The target is a thioredoxin family protein from the Bacillus cereus group, possibly a single domain of it, and the binder is a nanobody.

Target sequence: MIQIIDFYRDGCEPCNKLSVELDKVKEAYGDKVVIDKINAETHPDIAAAHGIMGVPVIKMYVGEEVVYQGKGYHPYELLEAKIEENL

Starting nanobody: QVQLQESGGGLVQPGGSLRLSCAASGSTISSYIVGWYRQDPGKGRELVALILTGGVTIYAGSVKGRFTISRDNAKNTVYLEMSSLKPEDTAVYYCNAHRLINVSDSEEFWGQGTQVTVSS

The site spans a strand surface on the target, including Q3, I5, Y8 and D36 to N39, along with the loop residue H43 and a helix carrying D45, I46, A49 and H50. The nanobody meets it with all three CDR loops and framework residue L47. Numbering runs sequentially along each chain and follows no antibody scheme. All structures and outcomes here are computed, and none is measured at the bench.

Problem: What does H98N/E108L do to the starting design?

Solution: It ranks far worse. In the starting design, both CDR3 residues engage target H43, with H98 resting against it and E108 hydrogen bonding to it. The mutant has no reliable predicted pose. Giving up the ring and the carboxylate together may leave H43 poorly held, though their effects can't be separated here.

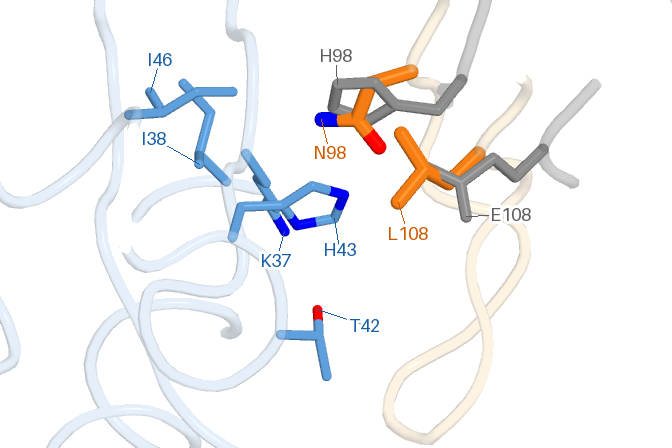
H98N/E108L near target I38, H43 and I46, with old side chains in gray, new ones in orange and target residues in blue. Dashes in these pictures mark polar contacts in a single prediction; a bond that most other predictions lack is treated as absent in the text.

Problem: How does G54N, in CDR2, fare?

Solution: This mutant falls far behind in the prediction. The backbone of G54 hydrogen bonds to target Q3, but with asparagine the model cannot place the nanobody with confidence. The loop may need glycine's backbone freedom or its lack of bulk.

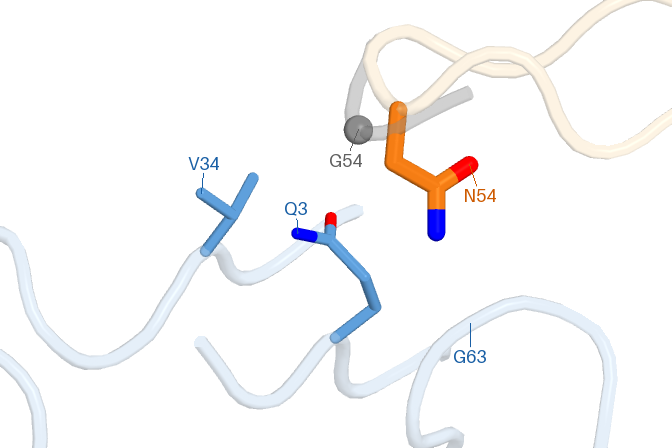
G54N beside target Q3, V34 and G63.

Problem: What follows from I33V/G55Y/E108K?

Solution: The mutant ranks far lower than the start. I33 in CDR1 normally lies against target D36 and I38, the G55 backbone in CDR2 bonds to Q3, and E108 bonds to H43. No convincing pose survives. A shorter hydrophobe, a bulkier loop or the reversed charge could each contribute.

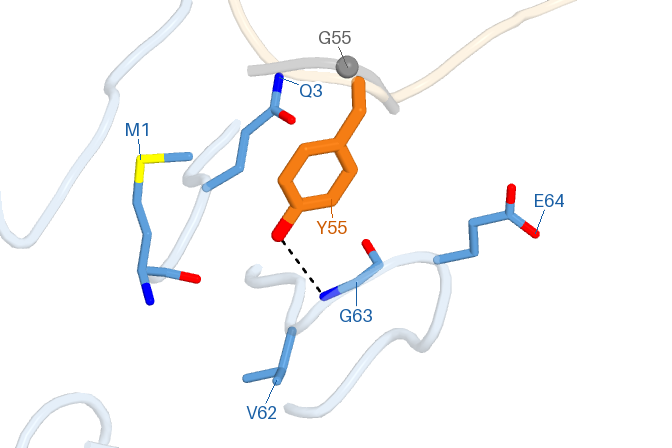
G55Y with target M1, Q3 and E64.

Problem: What is the effect of L100A, in CDR3?

Solution: It is predicted to stabilize the complex greatly and becomes the running best. Alanine keeps leucine's contacts with target Y8 and K37, while binder V103 gains contacts with target Y8 and N16. The smaller side chain probably lets the loop settle closer to the surface.

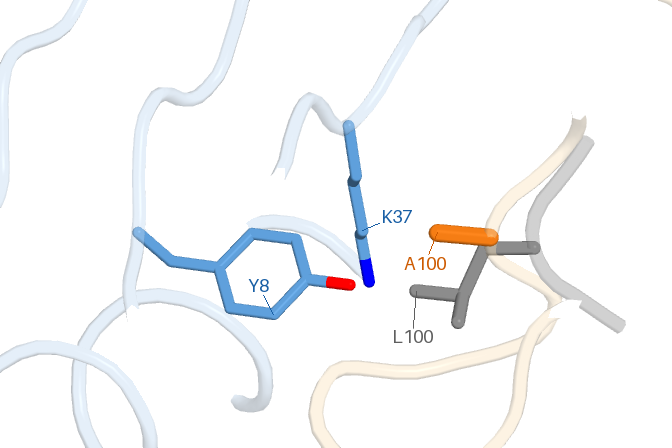
L100A next to target Y8 and K37.

Problem: How does I58V/H98Y compare with the running best?

Solution: It comes out ahead, so both substitutions join L100A. In CDR2, V58 keeps isoleucine's contact with target H50 and adds A49. Y98 keeps histidine's contact with target H43, reaches I38 and hydrogen bonds to the N39 backbone, although binder V103 loses touch with N16. Tyrosine's longer ring and hydroxyl seem to suit this partly hydrophobic, partly polar spot, but the gain belongs to the pair.

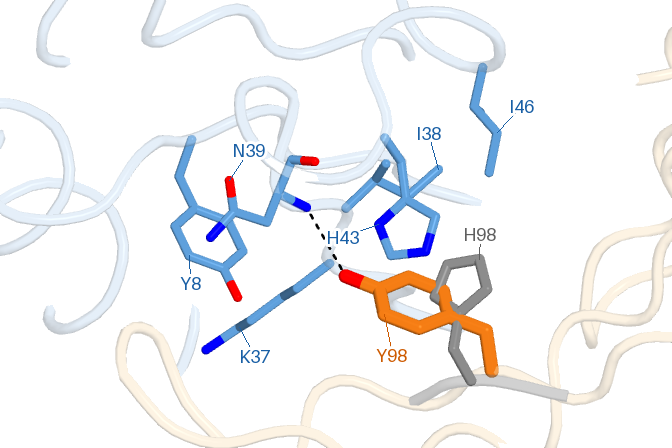
H98Y among target I38, N39 and H43.

Problem: What happens with L50W/G55S/E108L?

Solution: The result ranks far worse. In CDR2, W50 extends leucine's contact with target I46 to I38 and H43, and binder L52 picks up D36. S55 only grazes Q3 and E64, much as glycine by now only grazes Q3. Meanwhile, binder Y98 loses I38, and L108 gives up the hydrogen bond to H43. Tryptophan may crowd the tyrosine, but the missing glutamate could also explain the drop.

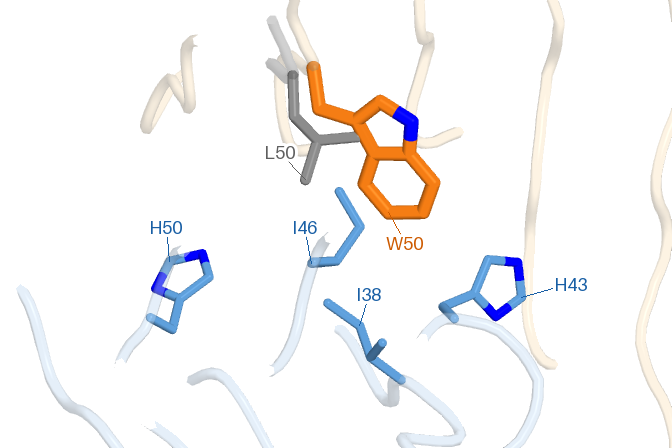
L50W with target I38, H43, I46 and H50.

Problem: Where does G54R/V56G/Y98N rank?

Solution: It lands far below the running best, with no dependable pose. The mutant replaces the glycine that bonds to target Q3, strips away the CDR2 valine that covers Q3 and Y61, and removes the ring that spans I38 and H43. Any of these could be costly.

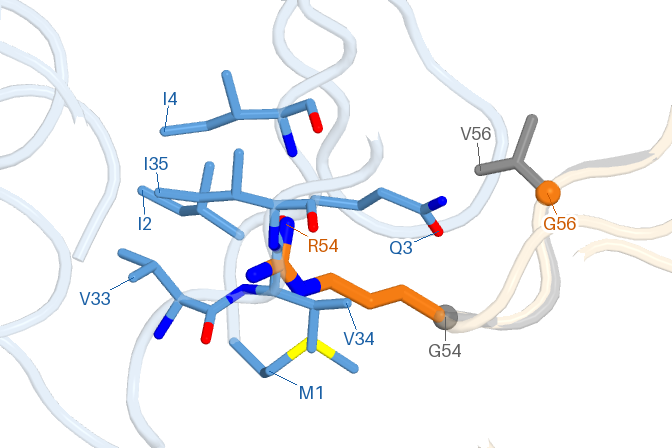
G54R/V56G, laid onto the earlier design's pose, near target M1, Q3 and V34.

Problem: What does T53H, in CDR2, do?

Solution: It is predicted to destabilize the complex. T53 nestles against target D36 and hydrogen bonds to it through both backbone and side chain. Histidine keeps the backbone bond but leans on V34 instead. A short hydroxyl side chain seems better placed to meet the aspartate.

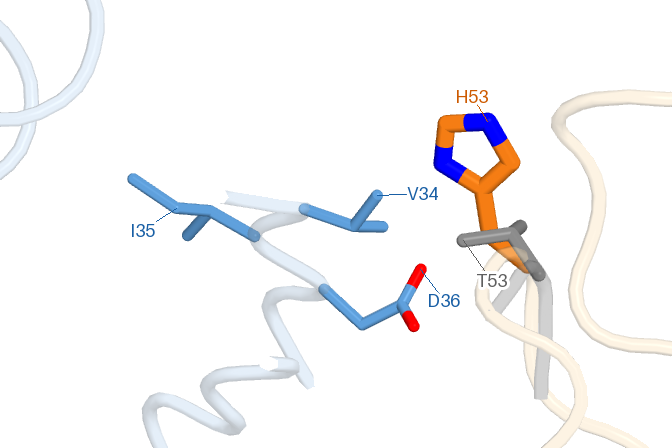
T53H beside target V34 and D36.

Problem: How does the CDR2 pair L52N/V58F perform?

Solution: It ranks far lower. Where leucine sits against target I5, N52 merely brushes Q3, I5 and D36. F58 holds H50 but loses A49, and binder L47 no longer rests on D45. The large ring may push the nanobody away from the helix, though the asparagine could share the blame.

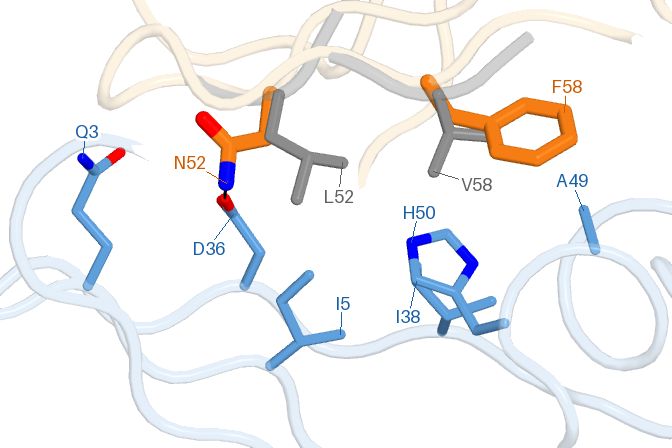
L52N/V58F with target I5, D36, A49 and H50.

Problem: What comes of L52S/T53S?

Solution: The ranking is about unchanged, and the running best stands. S52 trades leucine's contact with target I5 for a hydrogen bond to Q3. S53 loses threonine's packing against D36 but preserves the hydrogen bonding. Position 52 therefore need not be hydrophobic, perhaps because the new polar contact compensates.

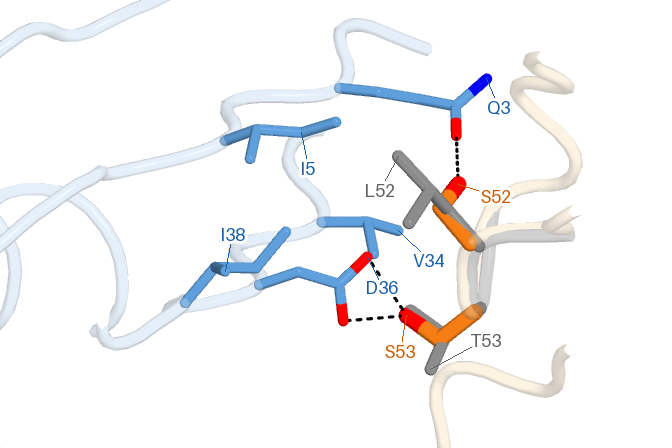
L52S/T53S near target Q3, I5 and D36.

Problem: What is the result of T53S/S104Q?

Solution: The mutant comes out roughly level and is not carried forward. S53 again maintains the hydrogen bonding to target D36. In CDR3, position 104 swaps a glancing contact with D10 for one with N16, and binder V103 regains N16. These peripheral shifts appear to matter little.

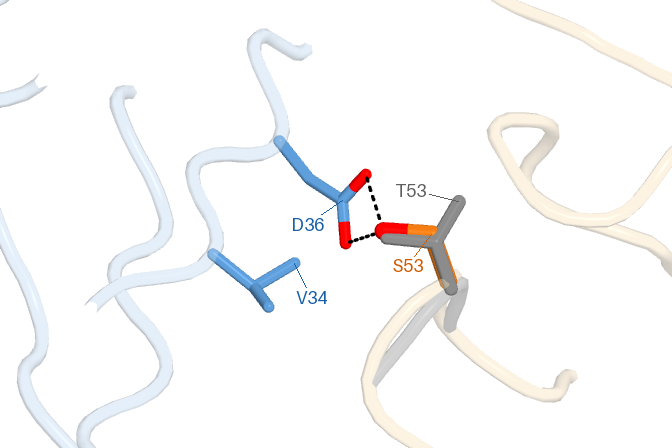
T53S with target V34 and D36.

Problem: And T53S alone?

Solution: It ranks about the same, so threonine stays. Serine bonds to target D36 as threonine does, and the lost packing has no clear cost. Set beside T53H, this suggests that the hydroxyl matters more than the methyl group.

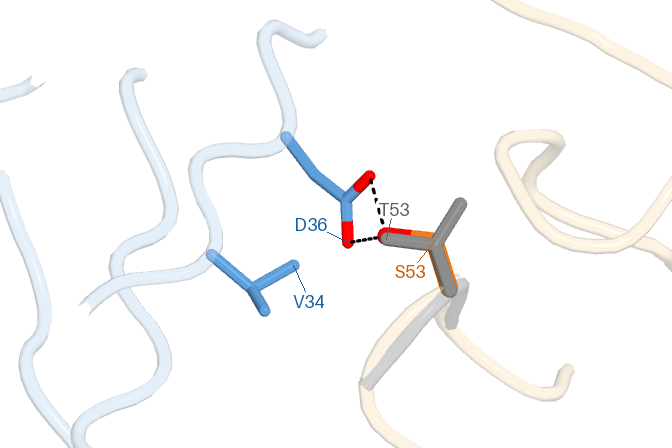
The single substitution T53S beside target V34 and D36.

Problem: How does Y98D, in CDR3, fare?

Solution: It is predicted to destabilize the complex severely. Tyrosine covers target I38 and H43 and bonds to the N39 backbone, whereas the aspartate mutant has no trustworthy pose. A short, charged side chain probably cannot fill this space and is costly to bury beside I38.

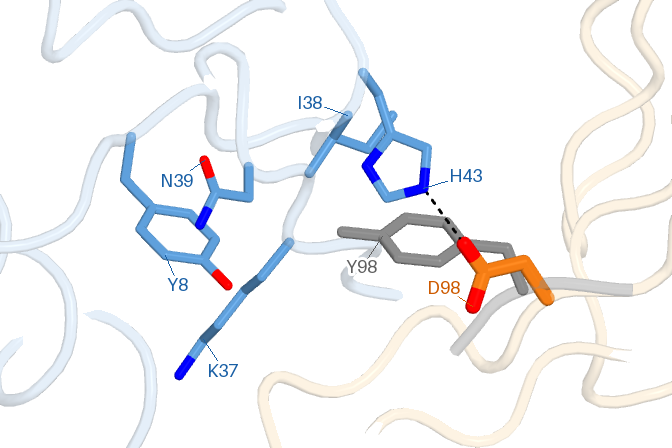
Y98D among target I38, N39 and H43.

Problem: What happens with L50V/L52R/E108L?

Solution: This mutant trails far behind, and the model finds no clear way to dock it. It shortens the leucine on target I46, puts a long, charged side chain by I5 and removes the glutamate that bonds to H43. The individual costs are unresolved.

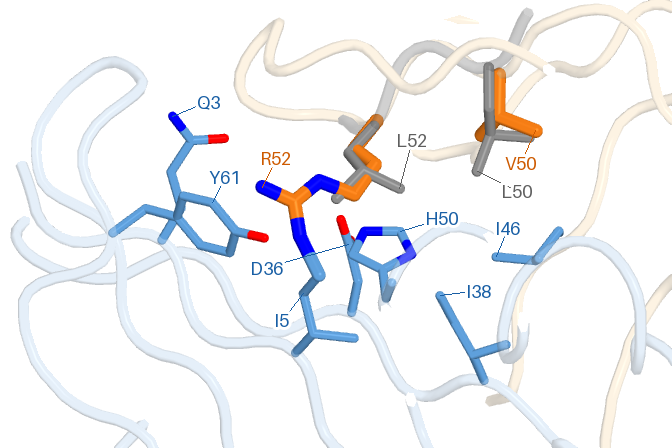
L50V/L52R near target I5, D36 and I46.

Problem: What does T28S/S104R/D105R do?

Solution: It ranks better and becomes the running best. Position 28 in CDR1 and position 105 in CDR3 have no lasting target contact before or after, and R104 loses serine's faint touch on D10. The contacts don't explain the gain. Added positive charge might complement the acidic target at a distance, but no substitution can be credited individually.

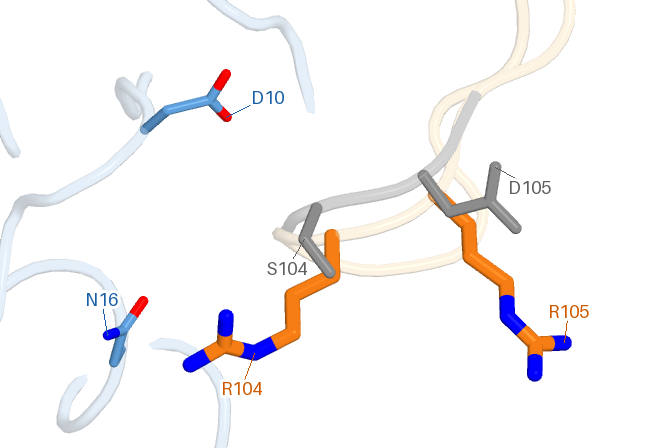
S104R/D105R with target D10 and N16.

Problem: How does T57N/Y98N/R104K compare?

Solution: It ranks far worse, and its placement on the target is uncertain. In the running best, T57 in CDR2 hydrogen bonds to target E64 through backbone and side chain, Y98 engages I38, N39 and H43, and R104 has no stable partner. Losing the ring at 98 is a likely cause, given Y98D, though T57N may add to it.

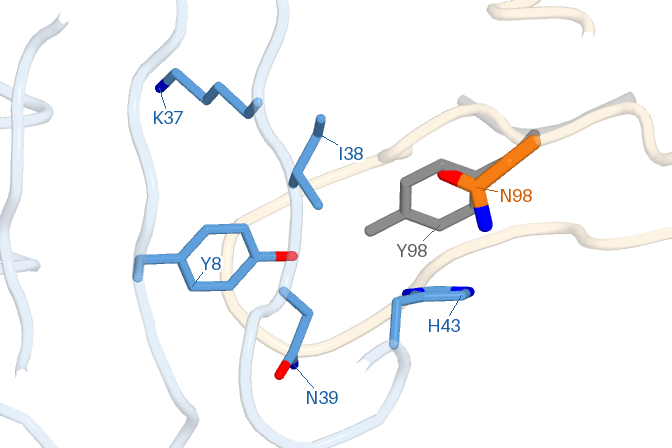
Y98N near target I38, N39 and H43.

Problem: What is the effect of I33T, in CDR1?

Solution: It comes out behind in the prediction. Threonine replaces isoleucine's packing against target D36 and I38 with a hydrogen bond to D36, and binder L52 moves into contact with that aspartate. However, the backbone bonds from binder T53 to D36 and from T57 to E64 disappear. The new bond seems to come at the price of hydrophobic cover and a well-seated CDR2.

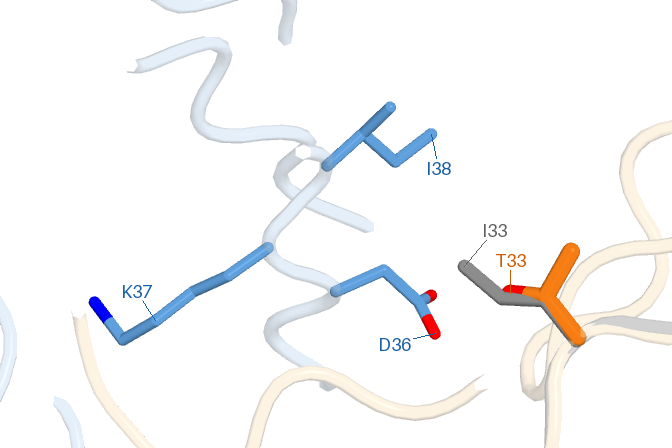
I33T beside target D36, K37 and I38.

Problem: Where does E108Y, in CDR3, rank?

Solution: It ranks far lower. Glutamate hydrogen bonds to target H43, while tyrosine makes no persistent contact with the target. Since this substitution comes alone, it points to the carboxylate's bond as important, in line with the poor showing of every mutant carrying leucine or lysine here.

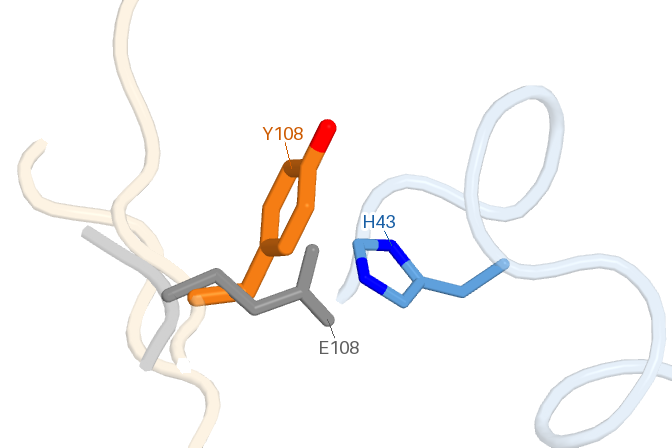
E108Y next to target H43.

The best design overall is T28S/I58V/H98Y/L100A/S104R/D105R. It ranks far better than the start and has a confidently predicted interface.

Final nanobody: QVQLQESGGGLVQPGGSLRLSCAASGSSISSYIVGWYRQDPGKGRELVALILTGGVTVYAGSVKGRFTISRDNAKNTVYLEMSSLKPEDTAVYYCNAYRAINVRRSEEFWGQGTQVTVSS

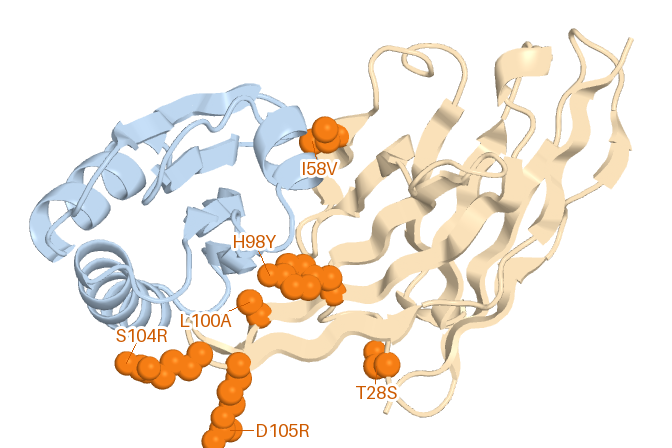
The whole final complex, with the target in pale blue, the binder in pale orange and side chains that differ from the start as orange spheres.

For this target, the predictions favor a binder that holds H43 with a glutamate at 108 and an aromatic ring at 98, where tyrosine also reaches I38 and the N39 backbone. They favor a small residue at 100 against target Y8 and K37, with binder V103 close by. Along the target's strands, they favor hydrophobic I33 over D36 and I38, threonine or serine at 53 for D36, and glycine at 54 by Q3.

The best design also keeps binder V56 against Q3 and Y61, T57 bonded to E64, and the aliphatic L47, L50 and V58 along the helix, although none of these is tested alone. Position 52 accepts leucine or, alongside T53S, serine. Arginines at 104 and 105 may help for reasons that remain unclear.

The predictions argue against replacing E108 or G54, placing short polar or acidic residues at 98, and using threonine at 33 or histidine at 53. Large rings at 50, 55 and 58 also warrant caution, though they appear only in combination with other substitutions.